# Fitting an antibody Fv to a DUF370 domain-containing protein

This site on a DUF370 domain-containing protein from Chloroflexota posed a problem of mixed chemistry. Its strands and loops presented isoleucines and valines among acidic and basic side chains, so a binder had to cover greasy surface while accommodating charges of both signs. All structures and binding outcomes described here were computed, not measured.

Target sequence: MQIVIIGEYEVSYDAAGEPALIIHHVVRGYDAAGFDAATAAELGALLAVRQKRIRELGSYRAVFGAGGDVTLYTATNQRAVYLTSEQAARLATLLTATS

Starting antibody Fv: VH: EVQLVESGGGLVQPGGSLRLSCAASGFTDDEILMNWVRQAPGKGLEWVGEIFILQGRITTHYAESVKGRFTISRDDSKNSLYLQMNSLKTEDTAVYYCARDVVRFRFLRSTGTGDAPWGQGTTVTVSS VL: DIVMTQTPLSLSVTPGQPASISCKSSQSFELFYGSRSLNWVLQKPGQSPQRLIYEVSNLDSGVPDRFSGSGSGTDFTLKISRVEAEDVGVYYCMQRLDPPTFGQGTKLEIK

The two are predicted to dock like this:
């Protein structure tokens, strides 16, 4: 299990976990998002490409900016996670790294 | 013992500016989460904004009522936090408190004592 | 913004009797995994606010065990099992989702 701080989030990744990826908001004190291993791998691949697009990832709608930022919206369109381009790149590294 | 002391309050005319200070002592944390909260005369508490500092990165957030007019910052010595208030309005009249909060990790351990003190407040009056 | 609604707004209690303060949010705290971002704050007469309870139910250091907090979703409660004279003041719930907001306050007085 890997744990890193990215912006306002404590991010944990464990491919054997359920969920495998947890994005926890340390300022607000809640889990903002969680994904199984397959969805986390897809997120990592999409972040690494750095192209403008919209994707359904688990129960979230992911909006990737042309500049490399990303926003995850809940099913009720609440902004659950926002990562700057730099933060999104750090998340991509975590999700695509071999350990 | 963690202590917070606010200062810099006073009387100012609408459209004016004022800078509040929050002096912090006794903190041992690597991470900092601090809030500004205000209380208008005879009214309840209102969150104004926050500053979060971790691993040298600074993030600030503000209530919509003050966004664009108020700025939270830290001095170079890391002993004080500031609330710069510009374009003041009569509805900004309040006692202003600084208050520490605990950063809530899910997996990592906090490095601090978990104290969440409030200062004694500093009064800002915006009046013609 | 999430609106926090407290009831009652004023409470007069005989010493030694229980008290209960309700705090309802306009949105469920269950929108995200495991959210418990609800605090209780007391402002005693002439004093600065002080945190009593964090993350719904955890007592702050030095807070007597006659205080308890509970709740989930939209409904949260602060209870005092036996009210004492030192408990007089205004109690606020505070949610720390986005953005943080306070309830209107509940003034506790001794009968």
């Amino acid at each position: 299990m890997q744990i890193v701080i990215i912006g306002e989030y404590e991010v944990s990744y464990d491919a054997a976990g359920e969920p495998a990826l947890i994005i926890h908001h340390v300022v607000r004190g809640y889990d903002a998002a969680g994904f199984d291993a397959a969805t986390a791998a897809e997120l990592g691949a999409l972040l690494a490409v750095r192209q403008k697009r919209i994707r359904e990832l688990g129960s979230y709608r992911a909006v990737f900016g042309a500049g490399g930022d990303v926003t995850l919206y809940t099913a009720t369109n609440q902004r659950a996670v926002y990562l700057t381009s730099e933060q999104a790149a750090r998340l991509a590294t975590l999700l695509t790294a071999t350990s | 013992e963690v202590q917070l002391v606010e200062s810099g309050g006073g009387l100012v005319q609408p459209g004016g500016s004022l800078r509040l200070s929050c002096a912090a002592s006794g903190f041992t944390d690597d991470e900092i989460l601090m809030n500004w909260v205000r209380q208008a005369p005879g009214k309840g508490l209102e969150w104004v904004g926050e500053i979060f500092i971790l691993q040298g990165r600074i993030t600030t957030h503000y209530a919509e009522s003050v966004k664009g007019r108020f700025t939270i910052s830290r001095d170079d010595s890391k002993n004080s936090l500031y609330l710069q208030m510009n374009s003041l309005k009569t509805e900004d009249t309040a006692v202003y408190y600084c208050a520490r909060d605990v950063v809530r990790f899910r997996f990592l351990r906090s490095t601090g004592t978990g104290d969440a003190p409030w200062g004694q407040g500093t009064t800002v009056t915006v009046s013609s | 913004d999430i609106v926090m609604t407290q009831t009652p707004l004023s409470l007069s209690v005989t010493p030694g009797q229980p008290a209960s303060i309700s705090c309802k949010s306009s949105q469920s705290f269950e929108l995200f995994y495991g959210s418990r971002s609800l605090n209780w704050v007391l402002q005693k007469p002439g004093q600065s606010p002080q945190r009593l309870i964090y993350e719904v139910s955890n007592l702050d250091s030095g807070v007597p065990d006659r205080f308890s907090g509970s709740g989930s979703g939209t409904d949260f409660t602060l209870k005092i099992s036996r009210v004492e004279a030192e408990d007089v003041g205004v109690y606020y719930c505070m949610q720390r989702l986005d953005p943080p907001t306070f309830g209107q306050g509940t003034k506790l007085e001794i009968k």

Numbering runs sequentially along each chain. Antibody residues are labelled heavy or light, and their contact partners belong to the target.

At the start, heavy CDR-H3 lay across target Ile3, Ile5, Glu10, His24 and Val26, with heavy Arg106 forming a salt bridge to Asp31. Heavy CDR-H2 met Ile5, Glu8 and the loop from Val26 to Arg28, while the light chain gathered around Arg28, Tyr30 and Asp31. Each design was made from, and compared with, the best so far, called the current lead.

## Heavy Q55Y

The first mutation was heavy Q55Y, and the predicted outcome was a decline in binding. Heavy Gln55 in CDR-H2 had only grazed target Ile5, whereas tyrosine rested against it. An aromatic ring on an isoleucine usually looks attractive, so the contacts did not explain the loss. The starting design remained the current lead.

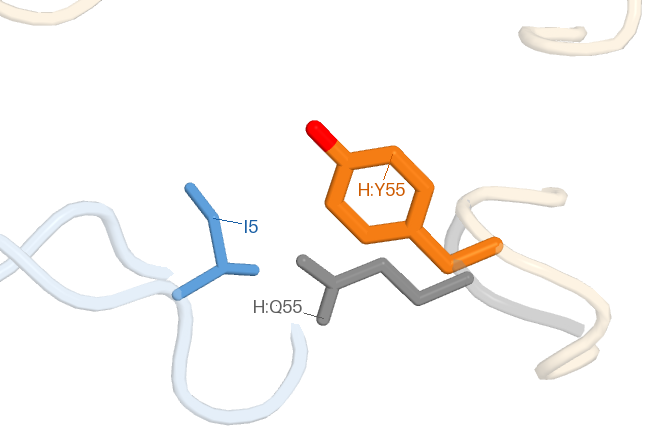
Heavy Q55Y beside target Ile5, with the old side chain in gray, the new one in orange and the target in blue. Throughout, dashed lines are the polar contacts of just the one model drawn; only those that persist from model to model count as bonds in the text.

## Heavy F107K

With heavy F107K, binding was expected to stay level with the current lead. Heavy Phe107 in CDR-H3 had lain against target Ile3, Glu10, Ser12 and Ile22. Lysine kept only the Ile3 contact and the backbone hydrogen bond to Glu10. Its long hydrocarbon stem and a positive charge near that glutamate may have offset the missing ring. The mutation was not kept.

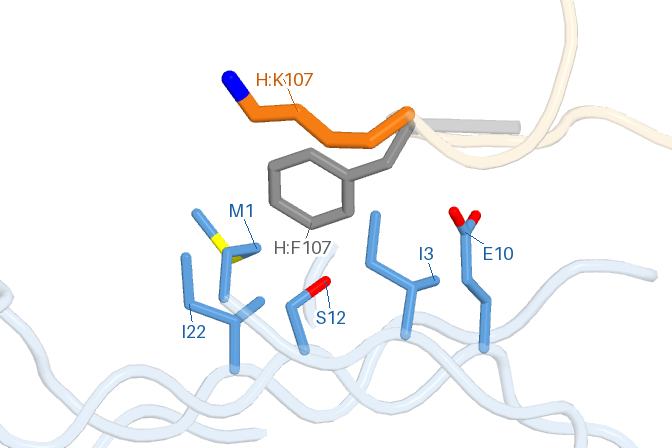
Heavy F107K with target Ile3, Glu10, Ser12 and Ile22.

## Heavy R57K

Heavy R57K was evaluated and predicted to bind about as strongly as the current lead. Heavy Arg57 in CDR-H2 had brushed target Gly7 and Gln87, and lysine found no lasting partner. Packing shifted elsewhere, but exchanging one loosely engaged cation for another apparently mattered little. Arginine stayed.

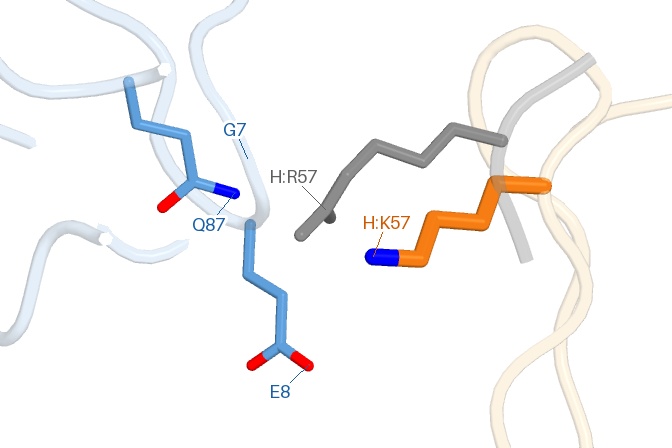
Heavy R57K near target Gly7, Glu8 and Gln87.

## Heavy R57T

In the heavy R57T mutant, modelled binding was preserved. The short, neutral threonine gave up the faint contacts with target Gly7 and Gln87, and light Ser35 came off Tyr30. This suggested that the arginine offered little net benefit. The current lead was unchanged.

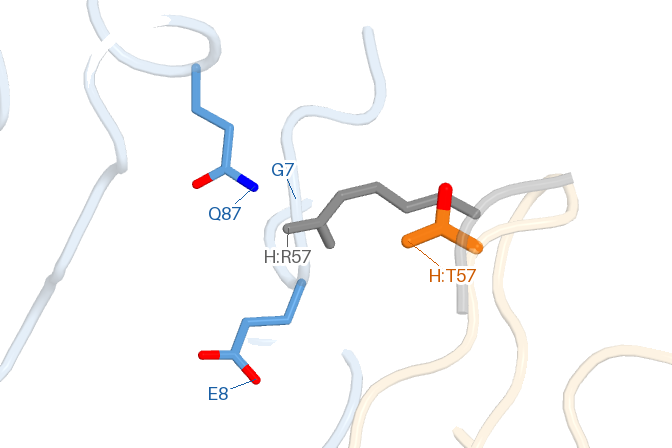
Heavy R57T near target Gly7, Glu8 and Gln87.

## Heavy L33V + heavy F52I

Heavy L33V + heavy F52I were introduced together, with essentially no change in predicted binding. Heavy Val33 in CDR-H1 touched target Val27, as leucine had. Heavy Ile52 in CDR-H2 kept the phenylalanine's contacts with Glu8 and Val27 but lost Val26. The patch seemed to tolerate this pair of smaller hydrophobic residues, though neither was carried forward.

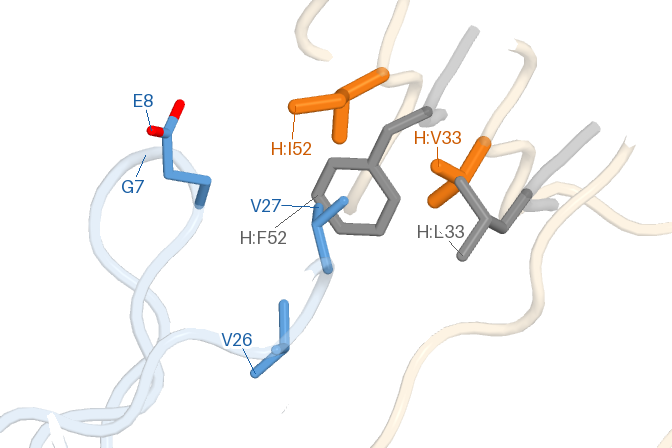
Heavy L33V + heavy F52I with target Glu8, Val26 and Val27.

## Heavy R57E + heavy F105L

Once heavy R57E + heavy F105L were in place, binding was expected to increase. Where arginine had been loosely engaged, heavy Glu57 formed a salt bridge with Arg90 on a target helix. Heavy Leu105 in CDR-H3 still met Glu10 and Val26 but lacked the phenylalanine's reach to Ile5. Light Tyr33 also gained packing on Ala32 and a hydrogen bond to its backbone.

The new charge pair was a plausible cause, although this design alone could not divide the credit. It became the current lead, carrying both mutations.

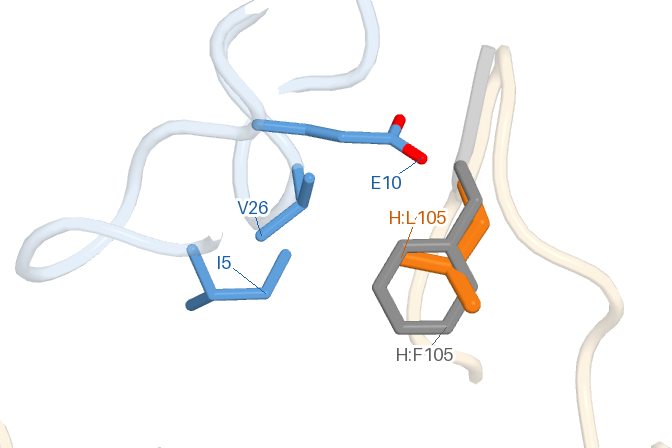
Heavy F105L with target Ile5, Glu10 and Val26.

## Heavy L108W + light L97V

On evaluation, heavy L108W + light L97V was predicted to bind far more weakly than the current lead. Heavy Trp108 in CDR-H3 covered target Ile3 and Ile5, like the leucine before it, and added Val4. Light Val97 in CDR-L3 stayed on Tyr30 but lost the backbone hydrogen bond to Arg28, and light Tyr33 let go of Ala32.

The bulky indole may have shifted the antibody, or the branched valine may have disturbed its loop. Both mutations were dropped.

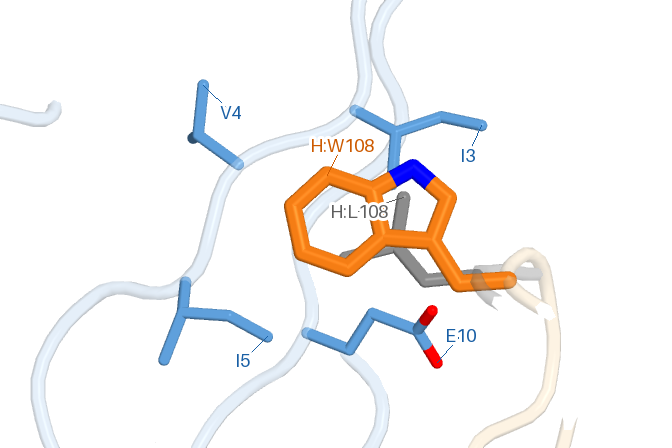
Heavy L108W with target Ile3, Val4, Ile5 and Glu10.

## Heavy E57R + light S35E

The heavy E57R + light S35E mutant showed diminished binding in the prediction. Heavy Arg57 replaced the salt bridge to target Arg90 with a close approach of like charges. Light Glu35 in CDR-L1 lay against Tyr30 as serine had, while light-chain hydrogen bonds to Ala32 and Arg28 disappeared. The charge reversal probably contributed, but a cost from the light mutation could not be excluded. Neither was retained.

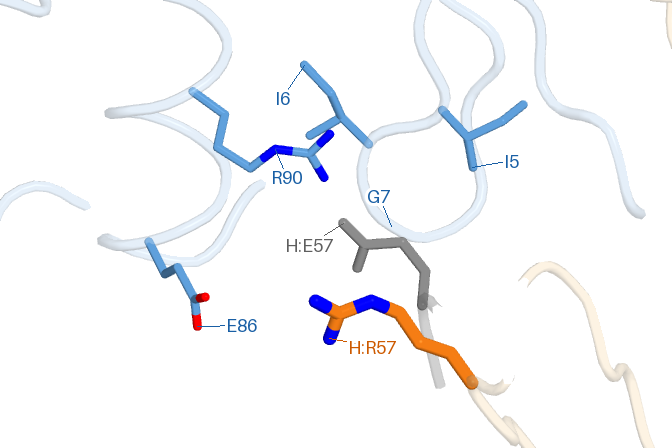
Heavy E57R near target Gly7, Glu86 and Arg90.

## Light F32Y

The next mutation, light F32Y, brought no appreciable change in computed binding. Light Phe32 in CDR-L1 had skimmed target Tyr30 and Gln78 in the current lead. Tyrosine settled against both and hydrogen-bonded to Gln78. That bond may merely have replaced bonds to water, a common reason for a polar contact to yield little. Phenylalanine stayed.

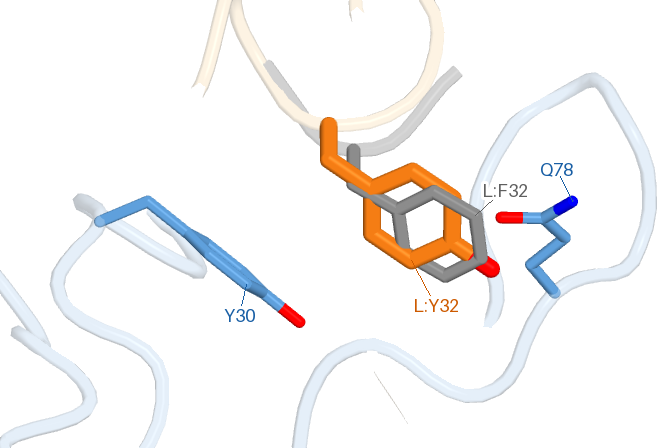
Light F32Y with target Tyr30 and Gln78.

## Heavy L108R

With heavy L108R, binding was expected to decrease. Heavy Leu108 had covered target Ile3 and Ile5 and made a backbone hydrogen bond to Glu10. Arginine retained only a glancing contact with Glu10. A charged side chain seemed a poor cover for the isoleucines, even with an acid nearby, and the mutation was discarded.

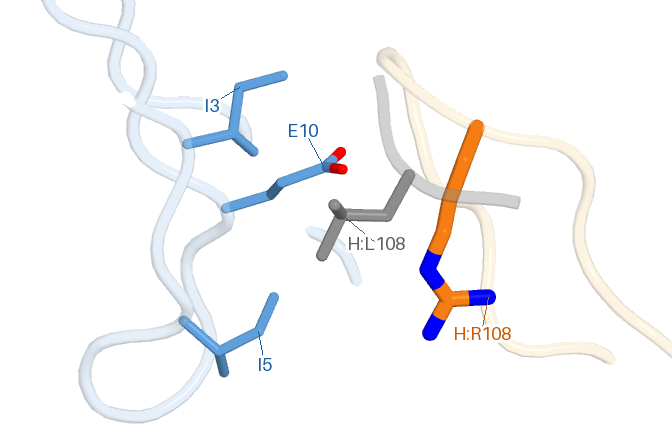
Heavy L108R with target Ile3, Ile5 and Glu10.

## Heavy L54R + light L97A

Heavy L54R + light L97A was assessed and predicted to bind more weakly than the current lead. Heavy Arg54 in CDR-H2 maintained the leucine's contact with target Ile5, but neighbouring heavy Gln55 slipped off that residue and heavy Glu57 lost its salt bridge to Arg90. Light Ala97 kept the backbone hydrogen bond to Arg28 but no longer reached Tyr30. Either the added charge or the lost hydrophobic surface could have been responsible, and neither mutation advanced.

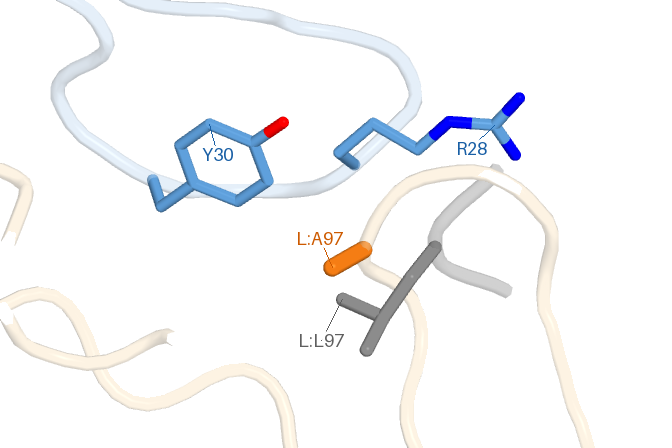
Light L97A with target Arg28 and Tyr30.

## Heavy E57R

In the single mutant heavy E57R, modelled binding was diminished. The salt bridge to target Arg90 gave way to marginal contacts with Gly7, Glu86 and Gln87, and light Tyr33 again released Ala32. Because heavy Leu105 remained, this reversal isolated heavy position 57 and supported a benefit from the glutamate itself, which was kept.

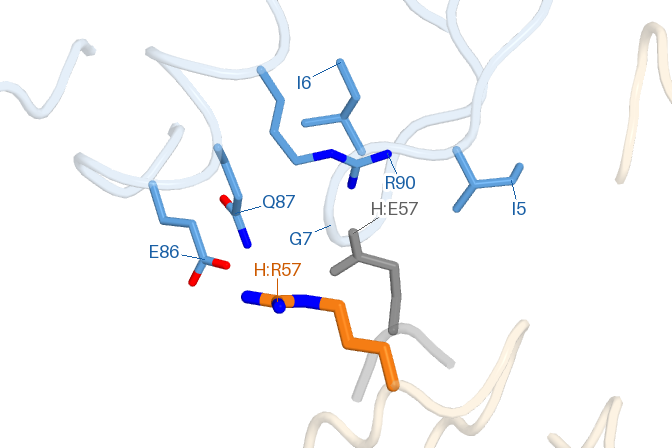
Heavy E57R with target Gly7, Glu86, Gln87 and Arg90.

## Light R96H

Light R96H was introduced, and the predicted outcome was an improvement in binding. In the current lead, light Arg96 in CDR-L3 only grazed target Val27 and Arg28, and histidine did likewise. Elsewhere, heavy Arg104 gained a hydrogen bond to the Val27 backbone, and heavy Thr59 settled on Glu8.

Light Arg96 had stood close to target Arg28 in the starting structure, so a smaller, mostly neutral histidine may have eased repulsion. This design became the current lead.

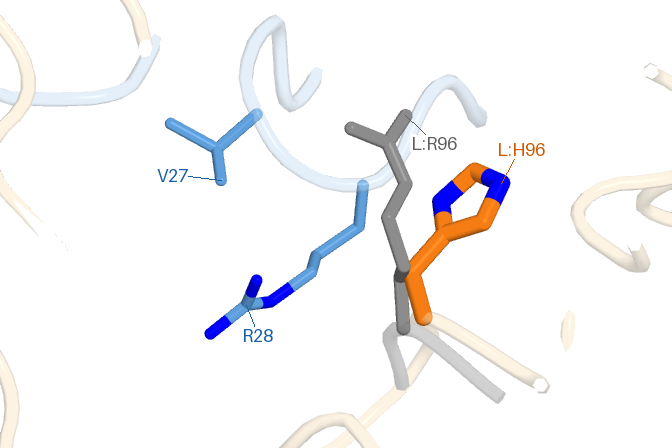
Light R96H with target Val27 and Arg28.

## Heavy F107Y

Once heavy F107Y was made, binding was expected to fall below that of the current lead. Tyrosine preserved the contacts with target Ile3, Glu10 and Ser12 but exchanged Ile22 for Met1. Lysine had also lost Ile22 without a penalty, so that loss alone was an insufficient explanation. Perhaps a hydroxyl on a rigid ring was harder to accommodate than a flexible chain. Phenylalanine was retained.

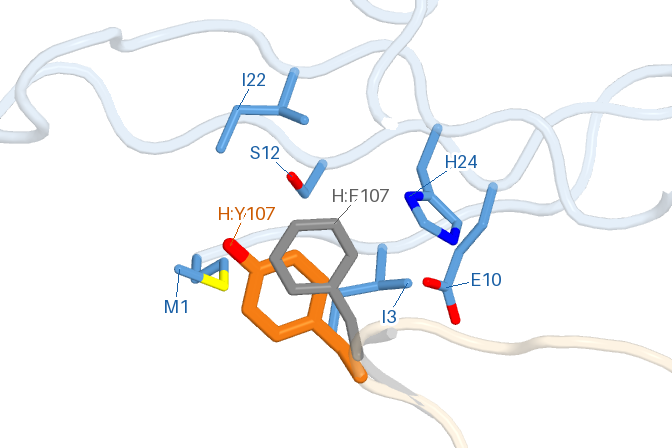
Heavy F107Y with target Met1, Ile3, Glu10, Ser12 and Ile22.

## Heavy F107Y + light G34A

When evaluated, heavy F107Y + light G34A was predicted to bind more weakly than the current lead. Heavy Tyr107 again traded target Ile22 for Met1. Light Ala34 in CDR-L1 reached Tyr30, where glycine had made no stable contact, but adjacent light Tyr33 lost its packing on Asp31 and Ala32 and its hydrogen bond to Tyr60. The added methyl group did not rescue the heavy mutation, and both were set aside.

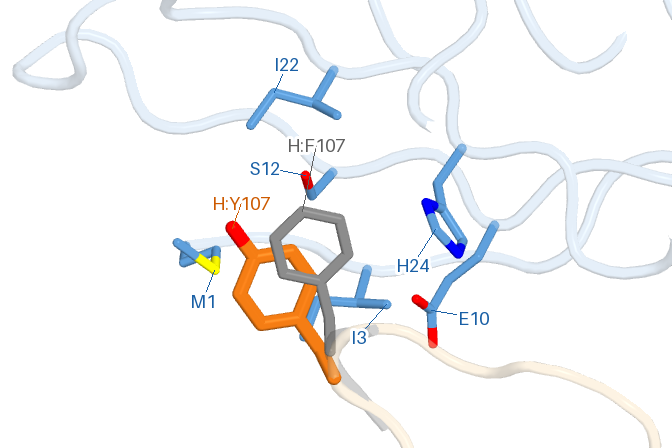
Heavy F107Y among target Met1, Ile3, Glu10, Ser12 and Ile22.

## Heavy F52L

In the heavy F52L mutant, computed binding was enhanced. Leucine touched target Glu8, Val26 and Val27, just as phenylalanine had. Nearby, heavy Glu57 gained hydrogen bonds to Gln87 and the Gly7 backbone.

A smaller side chain may have let CDR-H2 settle more closely while still covering Val26, which isoleucine had failed to do in the earlier double mutant. This design became the current lead.

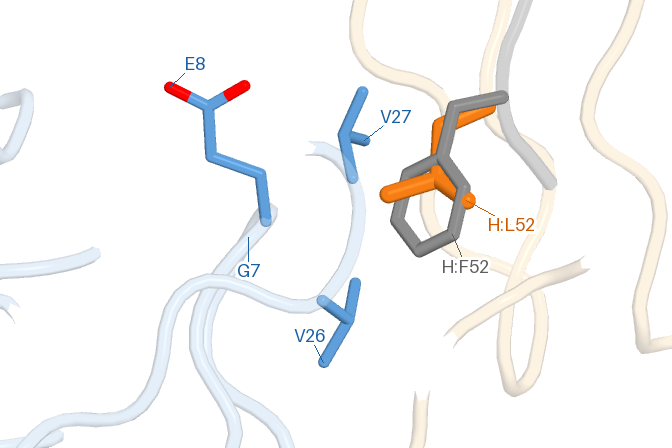
Heavy F52L with target Gly7, Glu8, Val26 and Val27.

## Heavy L54Y + heavy E57K

Heavy L54Y + heavy E57K were applied, and the outcome was a large decline in predicted binding. Heavy Tyr54 took over the leucine's contact with target Ile5. Heavy Lys57 formed a salt bridge with Glu86 but surrendered the glutamate's bonds to Gly7, Gln87 and Arg90, while heavy Leu52 came off Val26. The new charge pair probably could not replace that network, although the tyrosine's bulk may also have hurt. The current lead stood.

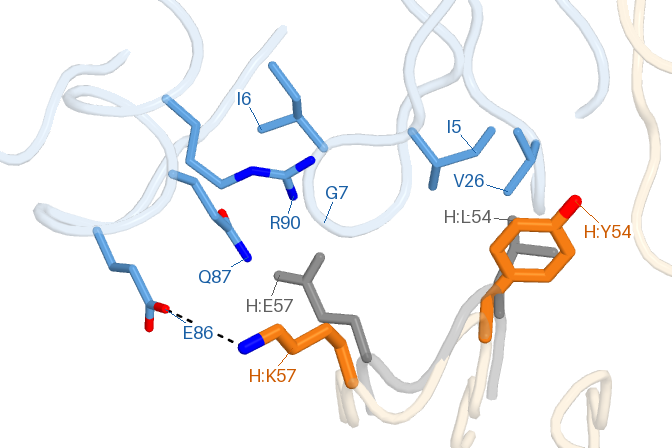
Heavy L54Y + heavy E57K with target Ile5, Gly7, Glu86, Gln87 and Arg90.

## Heavy F107D + light P100D

With heavy F107D + light P100D, binding was expected to drop sharply. Heavy Asp107 held none of the phenylalanine's contacts, and neighbouring heavy Leu108 lifted off target Ile3 and Ile5. Light Asp100 in CDR-L3 lost the proline's packing against Arg28 and formed no salt bridge in return. An acid near Glu10 and the isoleucines may have dislodged this part of CDR-H3, but the two effects were not separated. Both mutations were rejected.

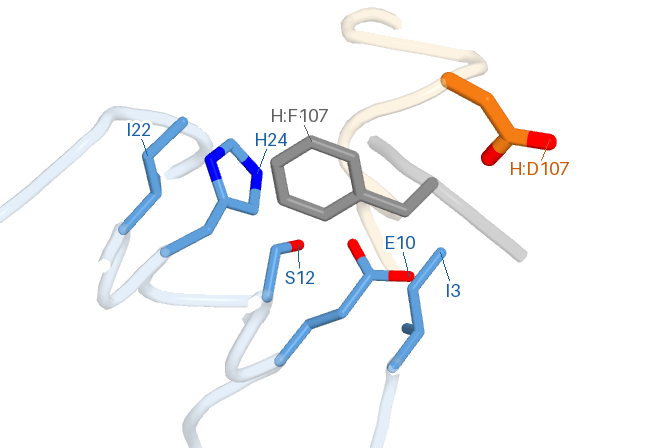
Heavy F107D with target Ile3, Glu10, Ser12 and Ile22.

## The resulting antibody and the target's preferences

The best design overall carried heavy F52L + heavy R57E + heavy F105L + light R96H. It was predicted to bind far better than the starting antibody, and its interface was modelled with confidence.

Final antibody Fv: VH: EVQLVESGGGLVQPGGSLRLSCAASGFTDDEILMNWVRQAPGKGLEWVGEILILQGEITTHYAESVKGRFTISRDDSKNSLYLQMNSLKTEDTAVYYCARDVVRLRFLRSTGTGDAPWGQGTTVTVSS VL: DIVMTQTPLSLSVTPGQPASISCKSSQSFELFYGSRSLNWVLQKPGQSPQRLIYEVSNLDSGVPDRFSGSGSGTDFTLKISRVEAEDVGVYYCMQHLDPPTFGQGTKLEIK

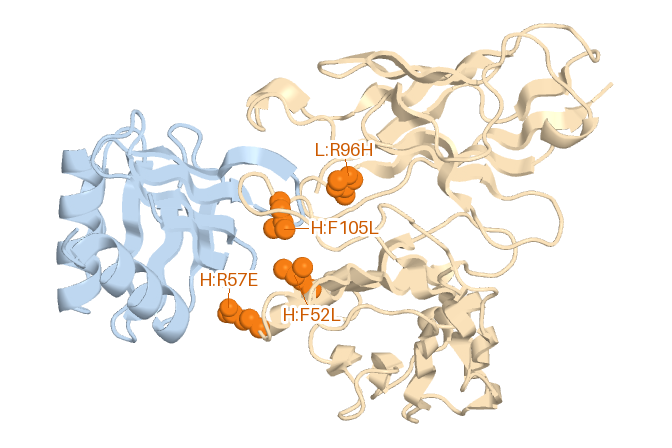
The whole final complex, with the target in pale blue, the antibody in pale orange and side chains that differ from the start as orange spheres.

The predictions favored hydrophobic cover for the target's strands, supplied by heavy Phe107 over Ile3 and Ile22, heavy Leu108 over Ile3 and Ile5, and heavy Leu54 over Ile5. Backbone hydrogen bonds from CDR-H3 to Glu10, His24 and Val26 accompanied this packing, as did the salt bridge from heavy Arg106 to Asp31. In CDR-H2, they favored leucine at heavy 52 against Val26 and Val27, and glutamate at heavy 57 facing Arg90. Heavy Leu105 was compatible with this arrangement, but its own benefit was not established.

Around target Arg28, which paired with heavy Glu50 and light Asp98, the predictions preferred histidine to arginine at light 96. Light Leu97 on Tyr30 and light Pro100 on Arg28 appeared worth keeping, though they were changed only in double mutants.

The single mutations argued against arginine at heavy 57 or 108 and tyrosine at heavy 55 or 107. Paired mutations cast less certain doubt on aspartate at heavy 107, tryptophan at heavy 108, and arginine or tyrosine at heavy 54. Overall, the predictions favored moderately sized hydrophobic side chains and charges suited to the target's arginines over added bulk.